Our target was the carrier domain of the highly reducing polyketide synthase milA from Cordyceps militaris, and our starting design was an antibody Fv. Every structure and every verdict here came from computation, and none from measurement.

Target sequence: DMIFRAFQTVLQKLLRLPADQPVPAEVQILDLGVDSLVAVKMRQWFLKELQVNMPVMKLIGGATVSQVVWSVVHQI

Starting design: VH: QVQLVQSGAEVKKPGSSVKVSCKASGGTYYYVIYSWVRQAPGQGLEYLGYIDLYDGDTNYNEKFKGRVTITADKSTSTAYMELSSLRSEDTAVYYCARSYLIRGRKNLGFGVWGQGTMVTVSS VL: DVVMTQSPLSLPVTLGQPASISCRSSQSLLDSNGFNHLNWFQQRPGQSPRRLIVKAFNRSSGVPDRFSGSGSGTDFTLKISRVEAEDVGVYYCMQSLQLPLTFGQGTKLEIK

Modelled complex:
């Protein structure tokens, strides 16, 4: 829940998405137009803020929002 | 999961119009694009156009310019495609497909498809 | 319009063997961010299309890992490492870089 909301904030900031609707859990990150640069920035955010290693290939390789959140929850 | 449910099959006469609906279920997210694709019997896929649900922007394949109108109702998460001046070669299954919108960009990935609507044009 | 050309148009395959489908575009599909806007769809008999691959190599959710995409620019390939009976259907490539969106002619995969 907290991890889900934190990830929504990162998505909104890095992809310049509107704040009024969270990205649905089933959406693949790649479908939101995440490129390698944005994925690296997301990985840096996960490491700095949550001390979690998030591989860039997971972010651009078809993971959904829920799969990313679940991966983080599993690591902490 | 979001599902796209389309209206039922139609039988039409040449010269008439058809309007096909496509309704998303299971969500209220409206930063999306509805696109329309058709497939004549035994043939491949052909792009008709799209509507951006967020701002109402549309695009039409020039092949169909003047005959295709795509609209949407944001409050019901429903898109509509109307094809006018029907000809026998318009006989096809009409599909809607949905893509996610990033501000200022159209990310047309067609990640979710409707079940299709058969439109038959015969005299 | 970007012309998409698939080959072969008919692909009979022995069950358990690999299959390869080629898609060529008349213009580069590579954007300034390094993504190729080439997508692969599967249409099983009597069903609507289903996306298999997005942006040339990325499997959509729920797609088995025996499906893979490769290529860049104008030349792309969909591979099935071991064909199963459920893979019967028509496969389409689609470019999503420029409007109008355009599809290849389709490749009909059959078990022989």
């Amino acid at each position: 829940d907290m991890i889900f909301r934190a990830f929504q904030t990162v998505l909104q900031k890095l992809l310049r998405l509107p704040a009024d609707q969270p990205v649905p859990a089933e959406v693949q990150i790649l479908d939101l137009g995440v490129d390698s640069l944005v994925a690296v920035k997301m990985r840096q955010w996960f490491l700095k803020e949550l001390q979690v290693n998030m591989p860039v290939m997971k972010l651009i390789g078809g993971a959904t929002v829920s799969q990313v959140v679940w991966s983080v929850v599993h690591q902490i | 999961q979001v599902q796209l449910v389309q209206s039922g099959a139609e039988v039409k006469k040449p010269g008439s119009s058809v309007k096909v609906s496509c309704k998303a279920s299971g969500g209220t997210y409206y930063y999306v694009i509805y696109s329309w694709v058709r497939q004549a019997p035994g043939q491949g896929l052909e792009y008709l156009g799209y509507i951006d649900l967020y701002d109402g922007d549309t695009n039409y394949n020039e092949k169909f310019k003047g005959r295709v109108t795509i609209t949407a109702d944001k409050s019901t998460s429903t898109a509509y495609m109307e094809l006018s001046s029907l000809r026998s070669e318009d006989t096809a299954v009409y599909y809607c497909a949905r893509s996610y919108l990033i501000r200022g960009r159209k990310n047309l990935g067609f990640g979710v498809w409707g079940q299709g609507t058969m439109v038959t044009v015969s005299s | 319009d970007v012309v998409m050309t698939q080959s072969p148009l008919s692909l009979p395959v022995t069950l358990g063997q690999p299959a390869s489908i080629s898609c060529r575009s008349s213009q580069s599909l590579l954007d300034s961010n390094g993504f190729n806007h080439l997508n692969w769809f599967q249409q099983r008999p009597g069903q609507s299309p289903r996306r298999l691959i997005v942006k040339a190599f990325n499997r959509s959710s729920g797609v088995p890992d025996r499906f893979s995409g490769s290529g860049s620019g104008t030349d792309f390939t969909l591979k099935i490492s071991r064909v199963e009976a459920e893979d019967v259907g028509v496969y389409y490539c689609m470019q999503s870089l420029q409007l109008p969106l355009t599809f290849g002619q389709g490749t009909k995969l059959e078990i022989k």

I'll mark antibody residues H: or L: for the heavy or light chain, numbered sequentially along each; target residues have no prefix.

Let's begin with how the antibody sat. CDR-H1 lay along the target loop from P18 to P24, presenting the tyrosines H:Y29, H:Y30 and H:Y31. CDR-H3 rested against V27, L32 and G33 and hydrogen-bonded to the backbones of R16 and D31. The light chain gathered around Q28, L30 and D35, while the framework residue L:R51 formed a salt bridge with D31. Each round edited the best design so far, which I'll call the working design, and was judged against it.

## Round 1: H:R103

We began with H:R103→W, and predicted affinity was lower. This CDR-H3 arginine had hydrogen-bonded to the backbone of R16. The tryptophan variant could not be placed reliably, so a poor fit for its bulky ring was only a guess. Arginine stayed.

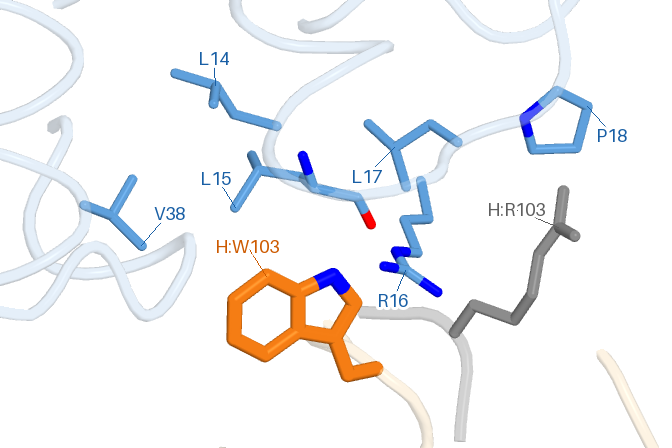
H:R103→W near L15, R16 and L17, with the old side chain gray, the new one orange and target residues blue. Only one of the repeated predictions is pictured each time, with dashes for its possible hydrogen bonds; the text goes by what most predictions agree on, which may be fewer bonds.

## Round 2: H:I102

Next door, H:I102→T gave what was expected to be a stronger binder, and it became the working design. Isoleucine had leaned on L32 and G33. Threonine touched L15 and L32 and hydrogen-bonded to the L32 backbone. Meanwhile, H:Y100 reached L32, and the backbones of H:R103 and L15 bonded. Threonine probably suited this spot because it kept a branched shape while offering a hydroxyl to exposed backbone.

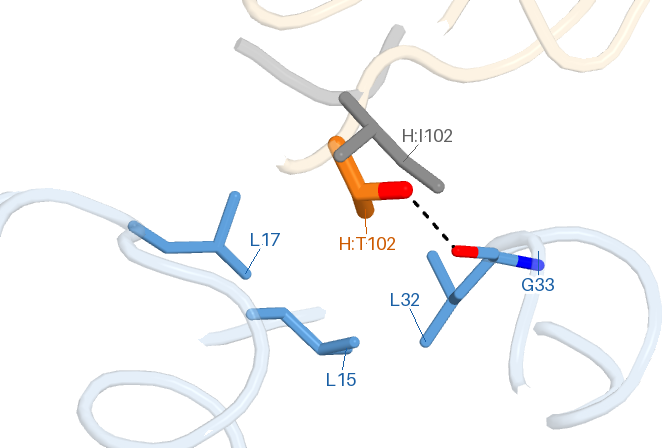
H:I102→T among L15, L17, L32 and G33.

## Round 3: H:Y31

With H:Y31→R in CDR-H1, predicted affinity was far lower, and the edit was dropped. Tyrosine had lain against P18 and Q21 and hydrogen-bonded to D20. You might imagine arginine pairing with that aspartate, but no trustworthy arrangement emerged. Perhaps a flexible, charged chain could not replace the ring's flat surface.

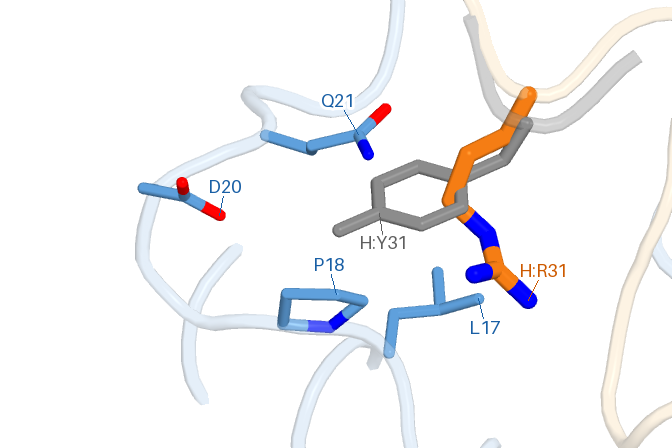
H:Y31→R beside P18, D20 and Q21.

## Round 4: H:Y30

H:Y30→L left predicted affinity about the same, so the working design stood. Leucine gave up the tyrosine's hydrogen bond to D20 but kept both the packing and the backbone hydrogen bond with Q21. Elsewhere, H:R103 lost its packing against L15. The tyrosine's hydroxyl apparently contributed little.

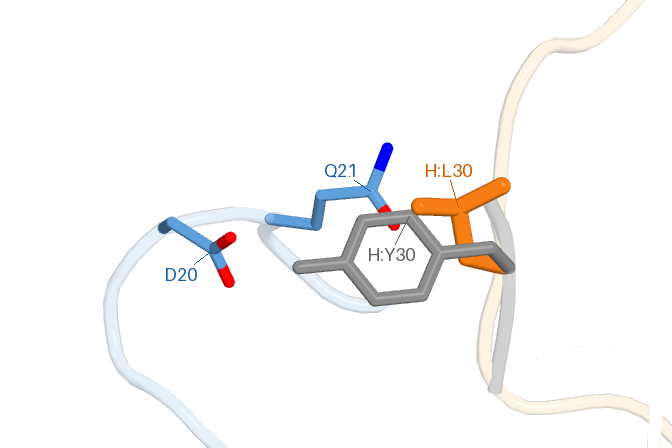
H:Y30→L with D20 and Q21.

## Round 5: H:Y29

The H:Y29→V variant was expected to be a weaker binder and was set aside. Tyrosine had spanned Q21, P22, V23 and P24. Valine was plausibly too short to cover that stretch, although the modelled complex was too uncertain to show it.

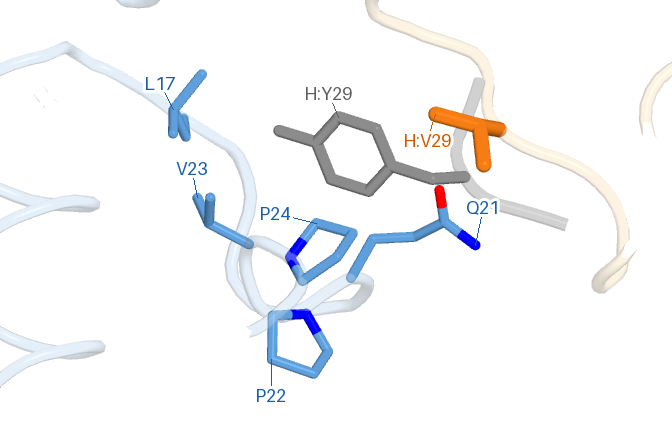
H:Y29→V laid onto the earlier design's pose, near Q21 through P24.

## Round 6: H:Y29 and L:K55

Predicted affinity was much lower for H:Y29→M/L:K55→W, and neither edit was kept. The pair removed that same ring from the Q21 to P24 stretch and put a large aromatic in CDR-L2, where lysine had touched L30. With simultaneous edits and no dependable structure, we could not divide the blame.

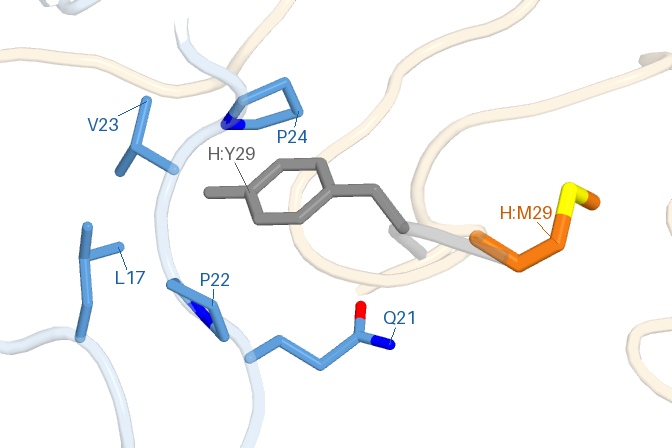
H:Y29→M overlaid on the earlier design's pose, beside Q21 through P24.

## Round 7: H:R103

Back in CDR-H3, H:R103→P brought higher predicted affinity and was carried forward. By then, arginine was hydrogen-bonding to the backbones of L14 and L15 and resting on L15 and R16. Proline simply lay against R16, so the contacts alone did not explain the gain. Because proline restricts the backbone, it may have held the loop in a useful shape, which tryptophan would not do.

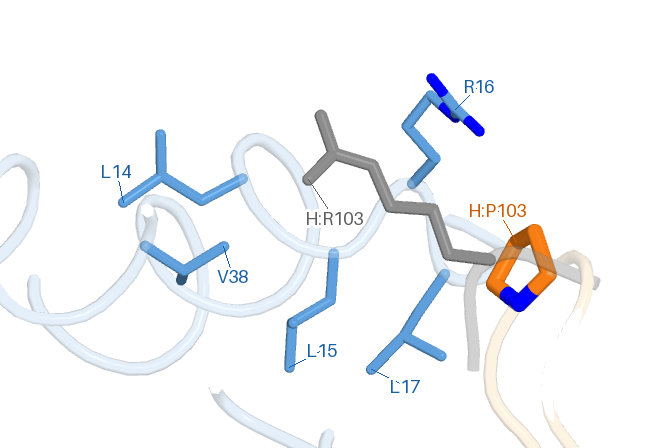
H:R103→P near L14, L15, R16 and L17.

## Round 8: H:Y30 and L:N58

H:Y30→G/L:N58→S was expected to make a stronger binder, and both edits entered the working design. Glycine kept the backbone hydrogen bond to Q21 while shedding the tyrosine's other contacts. In CDR-L2, asparagine had touched L30 and G61; serine stayed against G61 and hydrogen-bonded to the I60 backbone. H:T102 lost its packing with L32. The serine's new bond was an appealing explanation, but neither edit was tested alone.

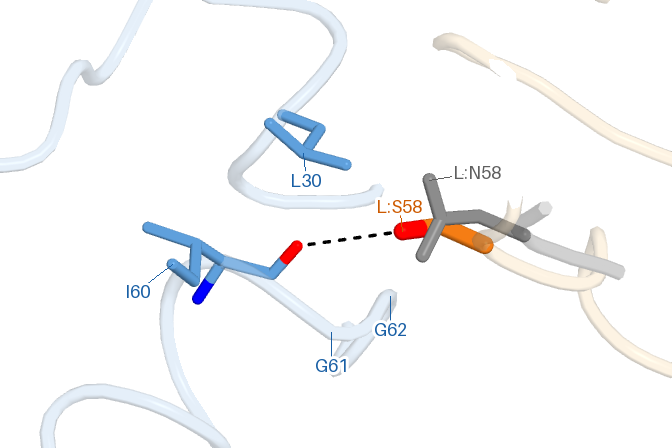
L:N58→S with L30, I60, G61 and G62.

## Round 9: H:P103 and L:N33

After H:P103→S/L:N33→H, predicted affinity was far lower, and both were discarded. Yet serine still touched R16, the CDR-L1 histidine met D35 as asparagine had, and H:T102 regained its packing with L32. The contacts offered no explanation. Losing proline's rigidity would fit round 7, but the histidine could equally have been responsible.

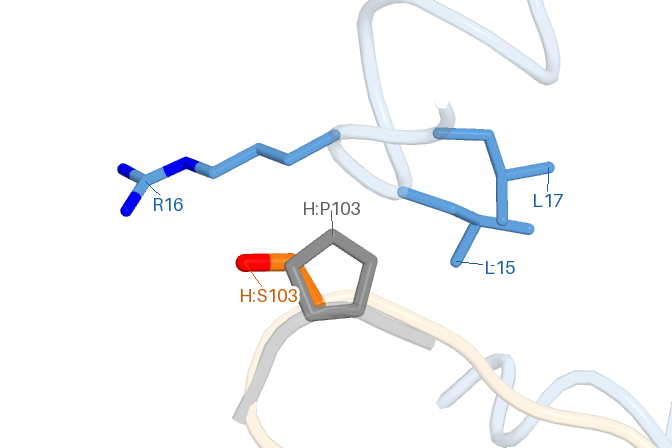
H:P103→S beside L15, R16 and L17.

## Round 10: L:R59 and L:S60

The CDR-L2 pair L:R59→E/L:S60→N made little difference to predicted affinity and was not adopted. The backbone hydrogen bond from L:R59 to Q28 gave way to a glancing contact. Serine had only grazed Q28, and asparagine only grazed G61, G62, A63 and Q67. H:P103 picked up L17 while H:Y100 let go of L32, so small gains and losses may have cancelled.

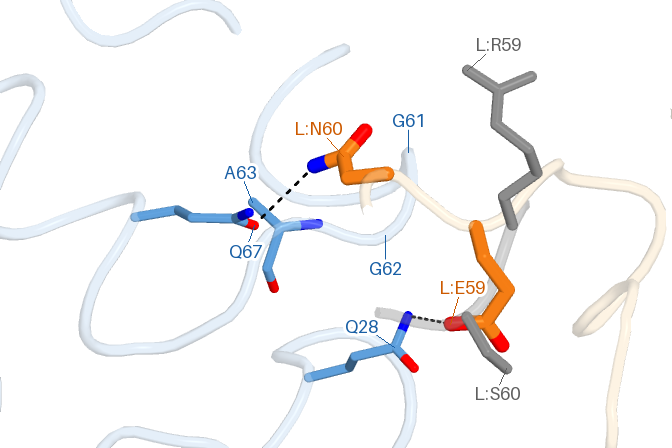
L:R59→E/L:S60→N near Q28, G61, G62, A63 and Q67.

## Round 11: H:N107

H:N107→E in CDR-H3 yielded a predicted weaker binder, so asparagine remained. It had sat against D31 and L32 and hydrogen-bonded to the D31 backbone. Glutamate touched D31 and G33 without that bond, and contacts elsewhere slipped, including the bond from L:S58 to I60. A carboxylate cannot donate a hydrogen bond as an amide can, and its charge was probably unwelcome beside D31.

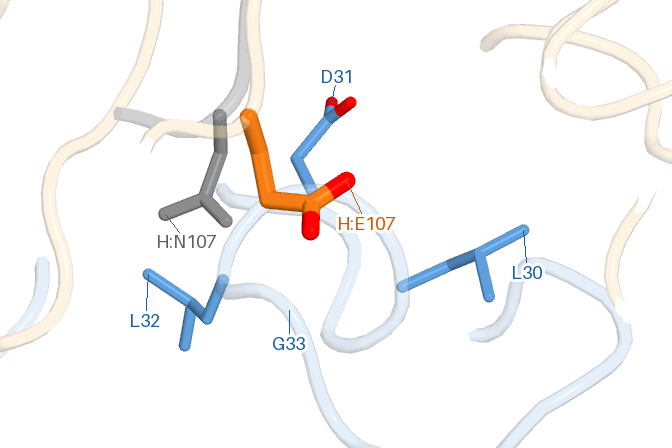
H:N107→E facing L30, D31, L32 and G33.

## Round 12: H:N107

At the same position, H:N107→F sent predicted affinity far lower and was rejected. Phenylalanine touched D31 but lost the hydrogen bond and the L32 contact. Some packing appeared elsewhere, notably around L17, while H:Y31 lost its hold on D20 and H:Y100 left L32. Together, these two rounds suggested a need for a compact hydrogen-bond donor.

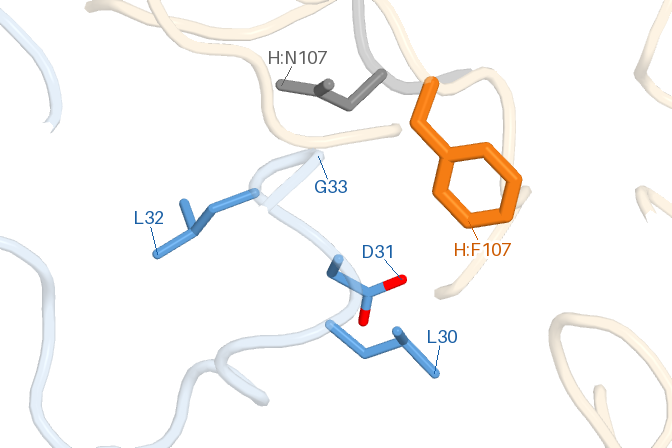
H:N107→F alongside L30 through G33.

## Round 13: H:L101

Predicted affinity was higher with H:L101→S, which joined the working design. Leucine and serine alike merely brushed L17, so we had to look further afield. H:N107 gained hydrogen bonds to the backbones of L32 and G33, and H:Y54 in CDR-H2 met P18. The smaller, polar residue may have let CDR-H3 settle so that other residues fitted more closely.

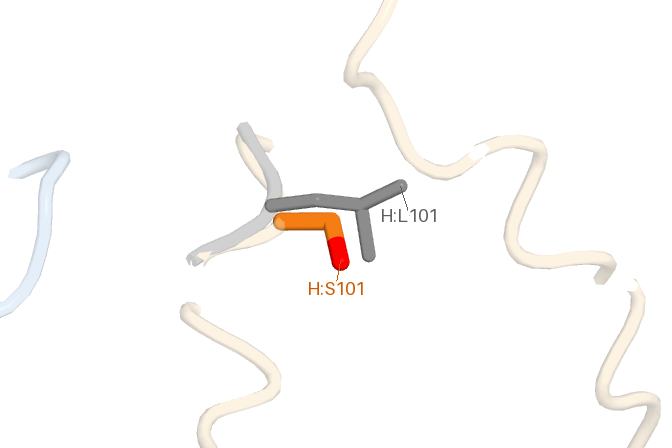
A close-up of H:L101→S.

## Round 14: L:F35

In CDR-L1, L:F35→V left predicted affinity essentially level, and phenylalanine was retained. Its ring had covered L30, D35 and I60, whereas valine scarcely reached D35. However, L:K55 gained a hydrogen bond to the L30 backbone and H:P103 met L17. Either these compensated, or the ring mattered less than its contacts implied.

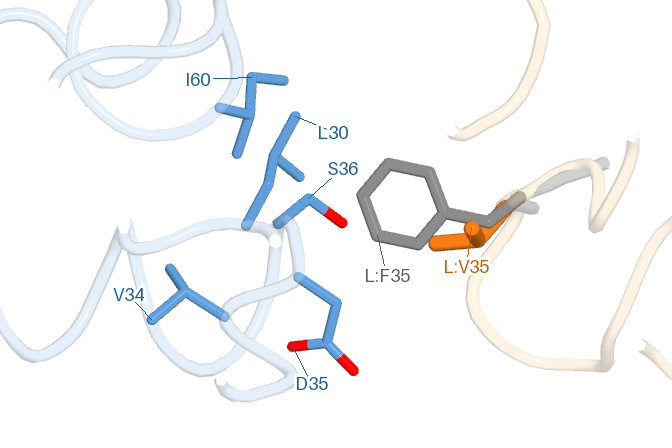
L:F35→V near L30, D35 and I60.

## Round 15: H:T28

H:T28→I was expected to give a much weaker binder and was not kept. Threonine had only skimmed Q21, and isoleucine made no lasting contact. But its neighbor H:Y29 came away from Q21, P22 and V23. I suspect that this disturbance of CDR-H1 outweighed a new hydrogen bond from H:Y31 to the P22 backbone and a salt bridge from H:R105 to D35.

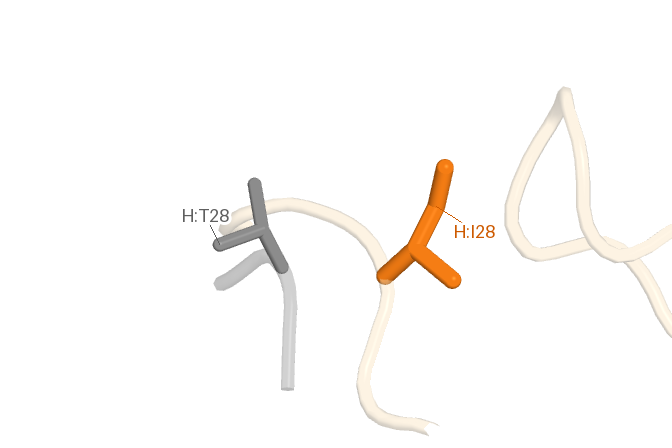
A close-up of H:T28→I.

## Round 16: L:S60

For L:S60→Y, predicted affinity was lower, leaving serine in place. Tyrosine pressed against Q28, which serine had hardly reached, but H:N107 lost its bond to the G33 backbone. Since asparagine had been tolerated in round 10's pair, the ring's bulk may have nudged the interface out of position.

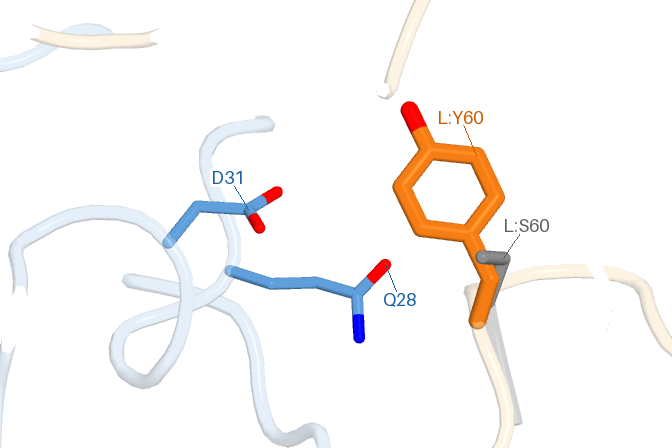
L:S60→Y with Q28 and D31.

## Round 17: L:R59

L:R59→S was predicted to bind about as well as the working design, which went unchanged. Serine preserved the backbone hydrogen bond to Q28, and L:V54 gained contact with L30. As in round 10, the arginine side chain seemed dispensable.

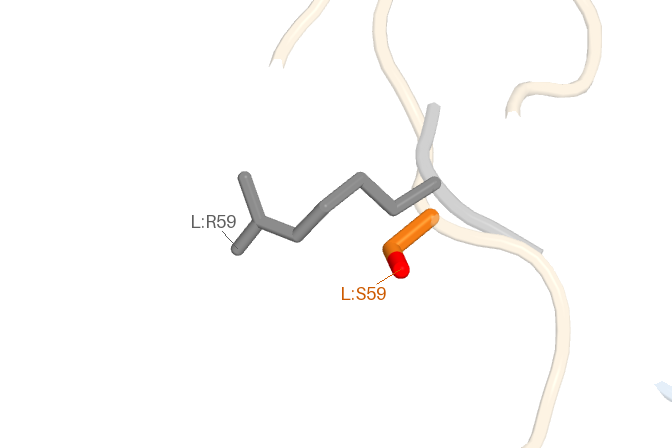
A close-up of L:R59→S.

## The design as a whole

The best design was the one from round 13, carrying H:Y30→G/H:L101→S/H:I102→T/H:R103→P/L:N58→S. Its predicted affinity was far higher than the starting design's, and its interface was modelled with confidence.

Final design: VH: QVQLVQSGAEVKKPGSSVKVSCKASGGTYGYVIYSWVRQAPGQGLEYLGYIDLYDGDTNYNEKFKGRVTITADKSTSTAYMELSSLRSEDTAVYYCARSYSTPGRKNLGFGVWGQGTMVTVSS VL: DVVMTQSPLSLPVTLGQPASISCRSSQSLLDSNGFNHLNWFQQRPGQSPRRLIVKAFSRSSGVPDRFSGSGSGTDFTLKISRVEAEDVGVYYCMQSLQLPLTFGQGTKLEIK

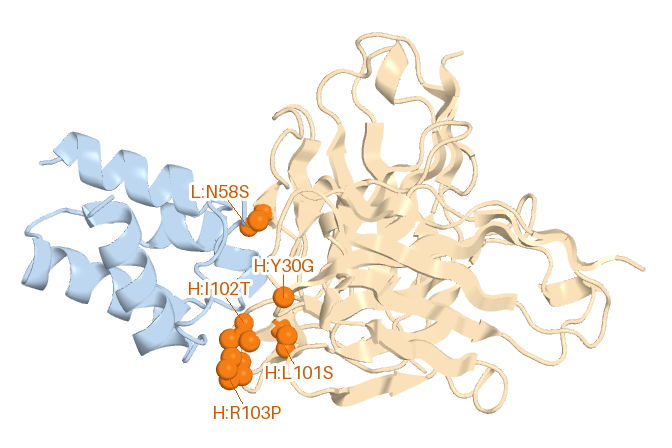
The whole final complex, with the target pale blue, the binder pale orange and side chains that differ from the start as orange spheres.

So what did this target want? Along its P18 to P24 loop, the predictions favored tyrosines at H:29 and H:31, supplying broad surfaces and, from H:31, a hydrogen bond to D20. Between them, the backbone of H:30 seemed sufficient.

Against exposed target backbone, they favored compact polar side chains: threonine at H:102 for L32, and asparagine at H:107 for D31 through G33. Serine at L:58 fitted that pattern at I60, though it arrived in a pair. Serine at H:101 and proline at H:103 were preferred too, possibly for loop shape. The salt bridge from L:R51 to D31 persisted but was never tested, while L:35 and L:59 tolerated smaller residues.

The predictions argued against valine at H:29, arginine at H:31, an acid or aromatic at H:107, and large rings at H:103 or L:60. They also disfavored isoleucine at H:28, where a residue that hardly met the target appeared to help its neighbor stay in place.